User: The target is a DUF2132 domain-containing protein: MSMTSKDPLHGITLEKLLIELVDHYGWDGLAKRIDIRCFKSDPSIKSSLSFLRKTPWAREKVEALFIQMRQG
The starting antibody Fv, numbered sequentially along its heavy chain (HC) and light chain (LC), is: VH: QVQLVQSGPEVKKPGASVKVSCKASGYSLLEHRSSWVRQAPGQGLEWLGWINAFRGRTNYAQKFQGRVTMTTDTSTSTASMELRSLRSDDTAVYYCARIVDRTSPDDPFIQVLYLDPWGQGTLVTVSS VL: DIQMTQSPVSLSASVGDRVTITCRASQSISKYLNWYQQKPGRAPKLLIYYASNLHTGGPSRFSGRGSETEFSLTISSLQPEDFATYYCQQLNGNSSTFGQGTKLEIK

This is the structural model for those sequences.
Amino acid sequence: MSMTSKDPLHGITLEKLLIELVDHYGWDGLAKRIDIRCFKSDPSIKSSLSFLRKTPWAREKVEALFIQMRQG
Amino acid sequence: QVQLVQSGPEVKKPGASVKVSCKASGYSLLEHRSSWVRQAPGQGLEWLGWINAFRGRTNYAQKFQGRVTMTTDTSTSTASMELRSLRSDDTAVYYCARIVDRTSPDDPFIQVLYLDPWGQGTLVTVSS
Amino acid sequence: DIQMTQSPVSLSASVGDRVTITCRASQSISKYLNWYQQKPGRAPKLLIYYASNLHTGGPSRFSGRGSETEFSLTISSLQPEDFATYYCQQLNGNSSTFGQGTKLEIK
């Protein structure tokens, strides 16, 4: 991920980003917003990070949702 | 509850530009990319491209590269498409549609995409 | 570009008939194929995604199958509301192409 000082994701690890999303939306809320299996079936931070690190399209959706959360 | 409402019909002369807007409700434009599709009278569907409000990425169909610009304004939940240097054969109904991304039933790493819902369409007529 | 060729271009059928519409891709598209239904004067509606998955709330009489280059949409028992134009679409992460459409008319 290319990060600059003006990038809203600057300095935020994927793990921290995901923890904040889960705290805000819950696993059920995340699954309703991003339709991927790791948020629906036995979800955990560990399994979700493993999936997102391997799956650029899903990671992008998670990052976009995080930006949406921070803007509201 | 998810819906897309498009701007009204347009009449333009050859050489002009047109901008069609599409207001999304029930979701954020950051959650889903927006696609544009057109349909000339009595003809089939033709894909124009998509825009991702996340970092403003676009992908335009080769036929329209250089003539089309897609933008989003997340504060007003509006996606827009501008088509320049209009010709009579650009007369069509222009649709916006939400791109839905989801996991494939076969493989959790495979991205499945489809268009749902579609806006009601905007008739653009180009005539001299 | 990937070309999508539908056949037939049009057909007439009676209520209760079994109808099959085909879609051929110019190169392999795996299962990245969707079907849309469009009635006159209205926007298209998603019917089938990823070759064979019925969209939520869609009638069970519709089914899709195929992979790679050959795909079909089948209506097991045609109803009056099924007279419409049907489009296949390949859509991957980057680009999309529609078939030319199949108009299904009442006989």

Expert: Every structure and binding outcome here is a prediction, not a measurement.

User: How does the mutant with HC R55K and I110L fare?

Expert: It is favored by the calculation and becomes the running best. In CDR-H2, HC K55 loses the arginine's salt bridge to target D7, while HC L110 in CDR-H3 only grazes target W57, as isoleucine did. HC T103 gains a hydrogen bond to the target D35 backbone, but HC D101 and R102 lose packing. These contacts do not explain the gain.

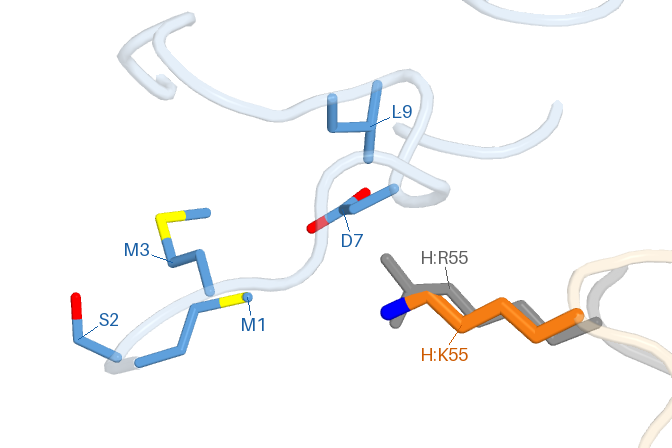
HC R55K is shown with target M3, D7 and L9, with the old side chain gray, the new one orange and target residues blue. These views use one predicted model apiece and draw its polar contacts as dashes; the text counts only contacts that most of the models share.

User: What about HC S28P with F109D?

Expert: The pair is strongly disfavored and is dropped. HC S28 in CDR-H1 lay against target Q68, and HC F109 against target F51 and K54, but the mutant cannot be placed reliably. Proline may distort its loop, or a carboxylate may suit the nonpolar surface of target F51 poorly.

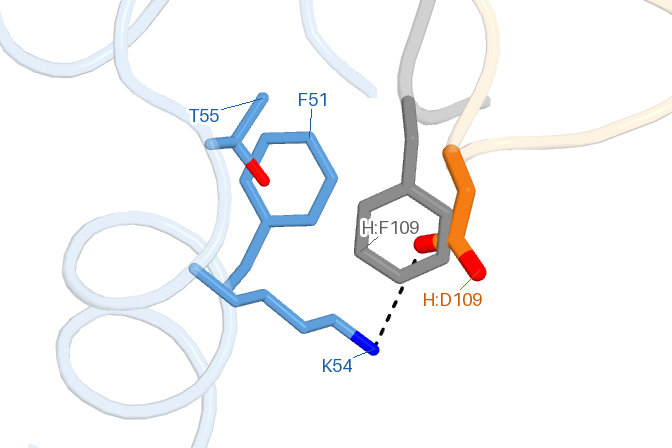
HC F109D is shown with target F51, K54 and T55.

User: And HC E31V on its own?

Expert: It is far superior by the score and is the new running best. HC V31 keeps the backbone hydrogen bond to target K61 and trades packing on Q68 for A64 and L65. A compact hydrophobic side chain probably suits this nonpolar patch of helix better than a charged one. HC S28 also regains a hydrogen bond to target Q68, and HC D101 and R102 recover their packing, though HC F54 and F109 each give up a contact.

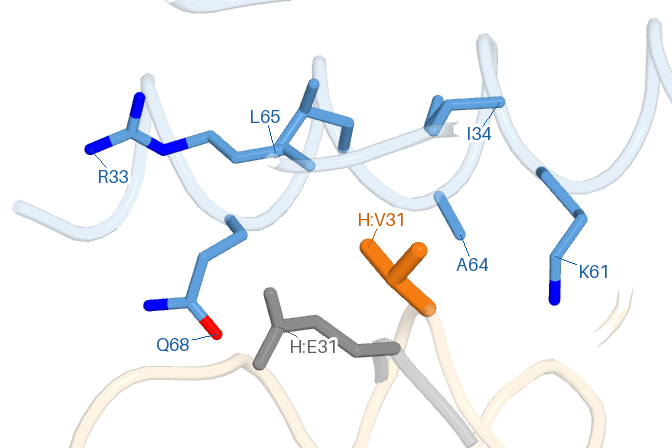
HC E31V is shown with target K61, A64, L65 and Q68.

User: What happens with HC H32D and T103D?

Expert: The calculation favors them, and both join the running best. HC D32 exchanges a hydrogen bond to the target R33 backbone for a salt bridge to K61. HC D103 loses a backbone hydrogen bond with target D35, but stays against I36 and W57 and adds a salt bridge to R37. Pairing acids with these basic residues plausibly helps, though neither mutation can be credited alone.

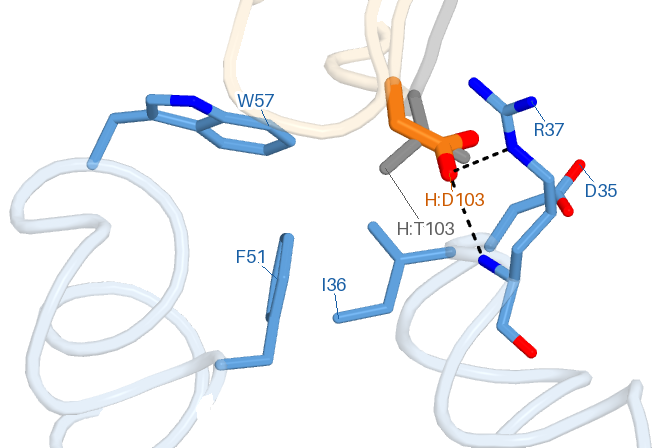
HC T103D is shown with target D35, I36, R37 and W57.

User: How do HC F109G and Q111P compare?

Expert: They are about level by the score, so the running best stays. HC G109 gives up packing on target F51 and K54 but keeps the backbone hydrogen bond to W57, and HC P111 rests on that tryptophan as glutamine did. The phenyl ring seems dispensable here, so its removal alone is unlikely to explain the HC S28P/F109D result.

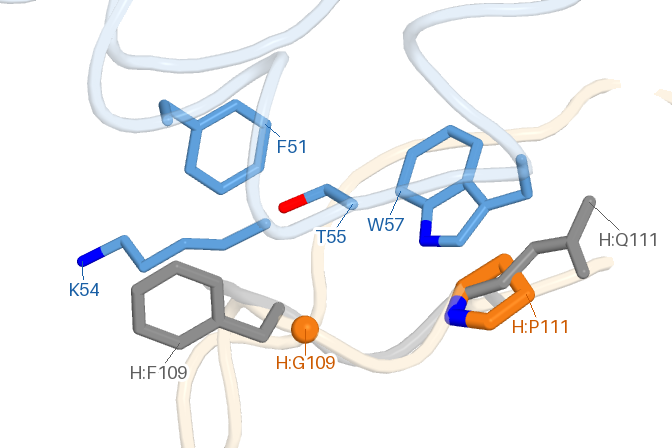
HC F109G and Q111P are shown with target F51, K54 and W57.

User: What if HC Q111P comes with D101M?

Expert: The calculation is indifferent, and neither is kept. HC M101 and P111 preserve the packing on target W57, and methionine still lies against target K61, without the salt bridge. That bridge may be expendable because HC D32 also pairs with the lysine.

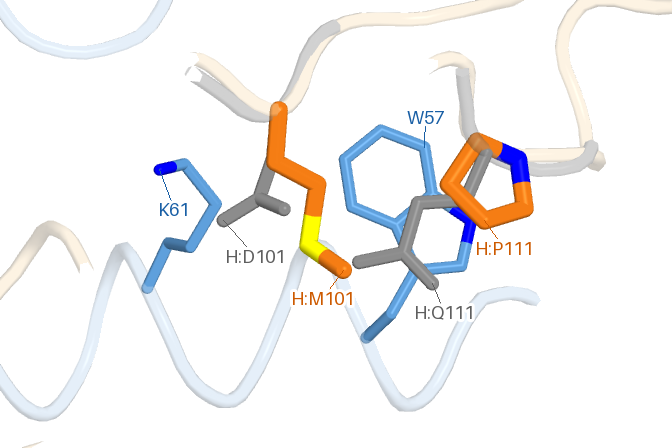
HC D101M and Q111P are shown with target W57 and K61.

User: What do HC S28D and R57Y do?

Expert: This mutant is inferior by the score and is set aside. HC D28 keeps serine's hydrogen bond and packing with target Q68, while HC Y57 loses the salt bridge to target E60 and finds no lasting partner. The lost bridge is the visible change, but the new charge or the aromatic ring could be responsible.

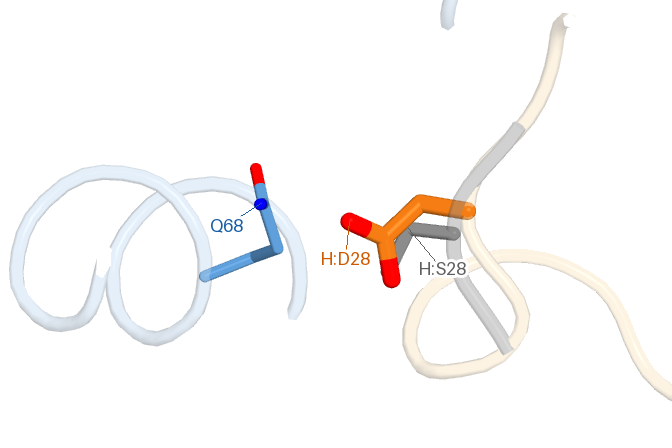
HC S28D is shown with target Q68.

User: And HC R57K with D107S?

Expert: They are neither favored nor disfavored, leaving the running best unchanged. HC S107 only brushes target R37, like the aspartate. HC K57 also loses the bridge to target E60, so that loss alone probably does not explain the previous mutant. Keeping a positive charge in the area may be enough.

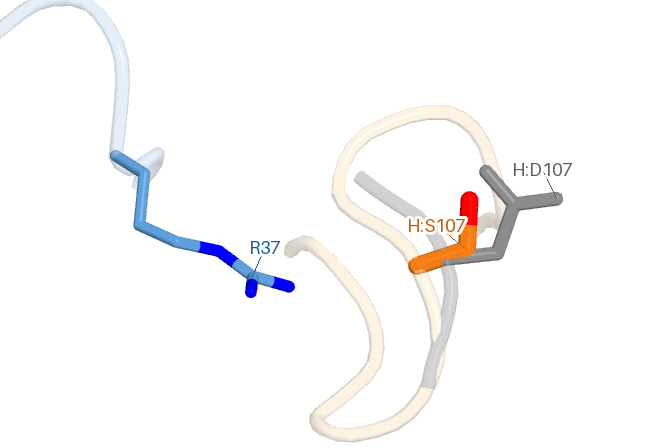
HC D107S is shown with target R37.

User: What comes of HC S28R plus R102N?

Expert: The calculation disfavors the combination, and it is discarded. HC R28 still lies against target Q68, but loses the hydrogen bond and brings positive charge near target R33. HC N102 removes a similar repulsion with target K40, yet sacrifices the salt bridge and packing with D35. Either mutation could account for the decline.

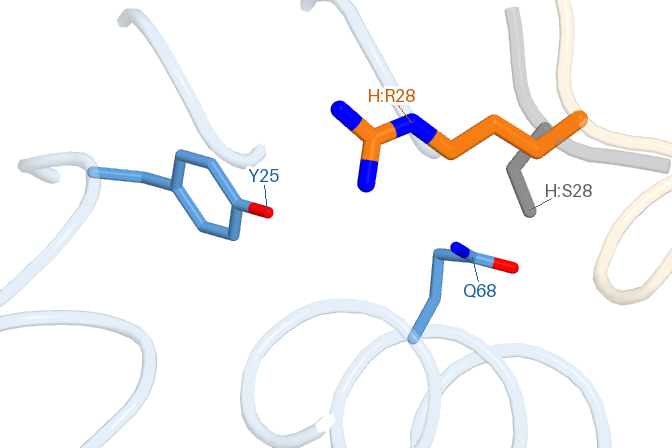
HC S28R is shown with target Y25 and Q68.

User: What does HC Q111P do alone?

Expert: It is essentially tied by the score and is not adopted. Proline takes over the packing on target W57, while HC L30 loses contact with target I67. The glutamine amide appears unnecessary.

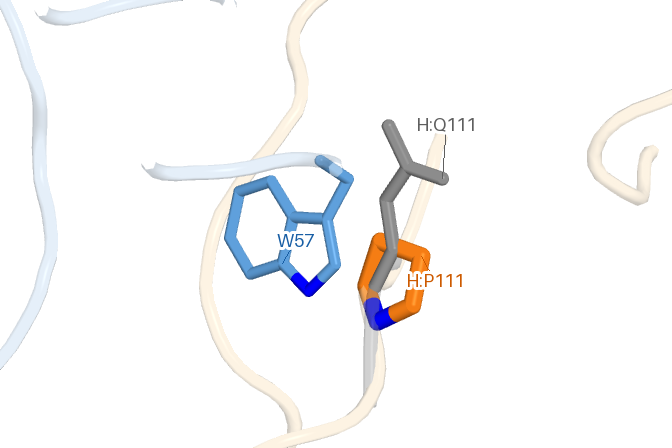
HC Q111P is shown with target W57.

User: How about HC P108S?

Expert: The calculation shows no real preference, so the proline stays. It packs against target R37, whereas serine only skims R37, F51 and W57, suggesting that this packing contributes little.

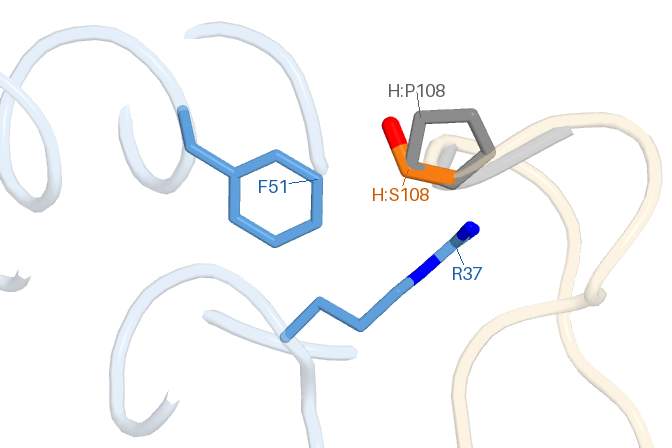
HC P108S is shown with target R37 and F51.

User: And HC D107Y together with L110M?

Expert: The result is comparable by the score, and the running best stands. HC Y107 loses the faint contact with target R37, and HC M110 grazes target W57 as leucine did. Both sit at the interface's fringe, which probably explains the tolerance.

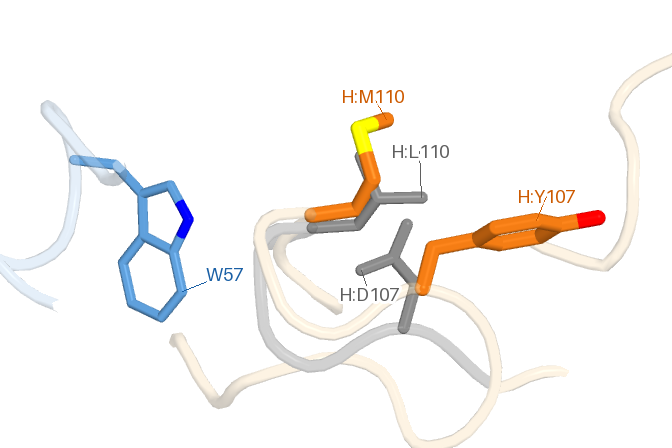
HC L110M and D107Y are shown with target W57.

User: Where do HC V31M and Q111W land?

Expert: They are far inferior by the score, and neither is carried forward. HC M31 keeps valine's contacts and also reaches target I34, HC W111 still lies on target W57, and HC S28 loses packing on target Q68. Both side chains are larger, so crowding is possible, but the contacts do not clearly explain so large a drop.

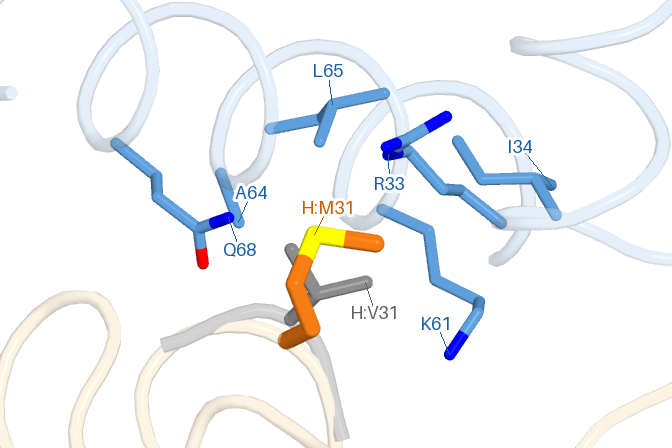
HC V31M is shown with target I34, K61, A64 and L65.

User: What about HC F54K and D101H?

Expert: The calculation heavily disfavors this mutant, so it is dropped. HC F54 lay across target E60, E63, A64 and I67, whereas lysine offers only a salt bridge to E63, and the binding pose shifts. HC H101 keeps its packing but loses the bridge to target K61. Methionine lost that bridge with no evident cost, so the missing phenyl ring is the likelier cause, though histidine may contribute.

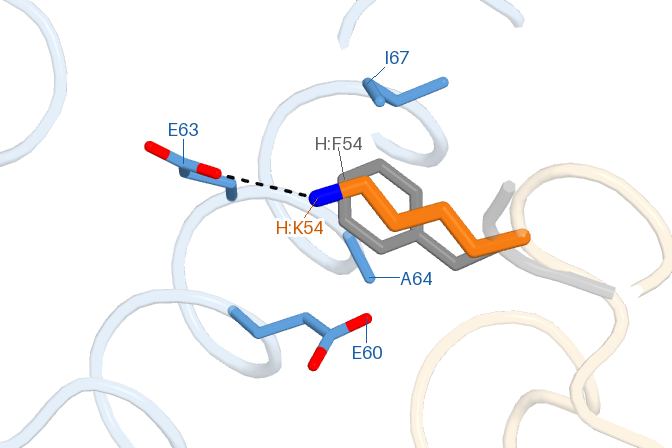
HC F54K is shown with target E60, E63, A64 and I67.

User: And HC D101P with F109L?

Expert: They are much inferior by the score, and the running best holds. HC L109 retains phenylalanine's contacts, and HC P101 still packs on target W57 and K61. However, target K61 loses its salt bridges to both HC D101 and D32, and now sits near the positive HC R33. Proline may reshape the loop and leave the lysine unpaired, although the leucine's effect is not isolated.

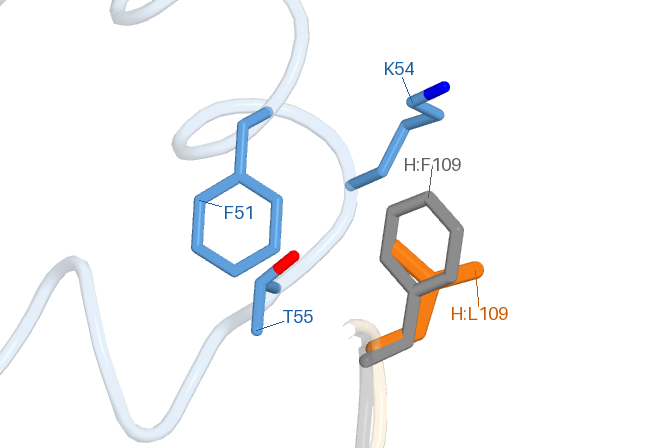
HC F109L is shown with target F51, K54 and T55.

User: Which design is best overall?

Expert: It carries HC E31V, H32D, R55K, T103D and I110L, with the LC unchanged. It is far superior to the start by the score, and its interface is predicted with confidence: VH: QVQLVQSGPEVKKPGASVKVSCKASGYSLLVDRSSWVRQAPGQGLEWLGWINAFKGRTNYAQKFQGRVTMTTDTSTSTASMELRSLRSDDTAVYYCARIVDRDSPDDPFLQVLYLDPWGQGTLVTVSS VL: DIQMTQSPVSLSASVGDRVTITCRASQSISKYLNWYQQKPGRAPKLLIYYASNLHTGGPSRFSGRGSETEFSLTISSLQPEDFATYYCQQLNGNSSTFGQGTKLEIK

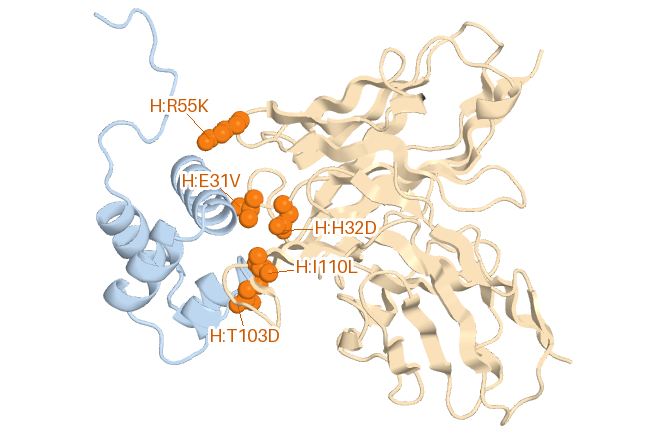
The final complex is shown with the target pale blue, the binder pale orange and side chains that differ from the start as orange spheres.

User: What does this target want from a binder?

Expert: The predictions favor an interface carried by the HC loops. The clearest preference is for a compact hydrophobic residue, valine, at HC 31 against target A64 and L65. More tentatively, since the evidence comes from paired mutations, they favor phenylalanine at HC 54 on the same helix and acids at HC 32 and 103 facing target K61 and R37. The best design also keeps HC S28 at target Q68, HC R102 at target D35 and a basic residue at HC 57 near target E60.

HC 101 and 111 pack on target W57 and accept methionine and proline respectively, while HC 107, 108 and 110 tolerate the changes tried. Disfavored mutants suggest avoiding extra bulk at HC 31 and 111 together, proline or charge at HC 28, proline at HC 101, an acid at HC 109, loss of the HC 54 ring, and anything that leaves target K61 without an acidic partner.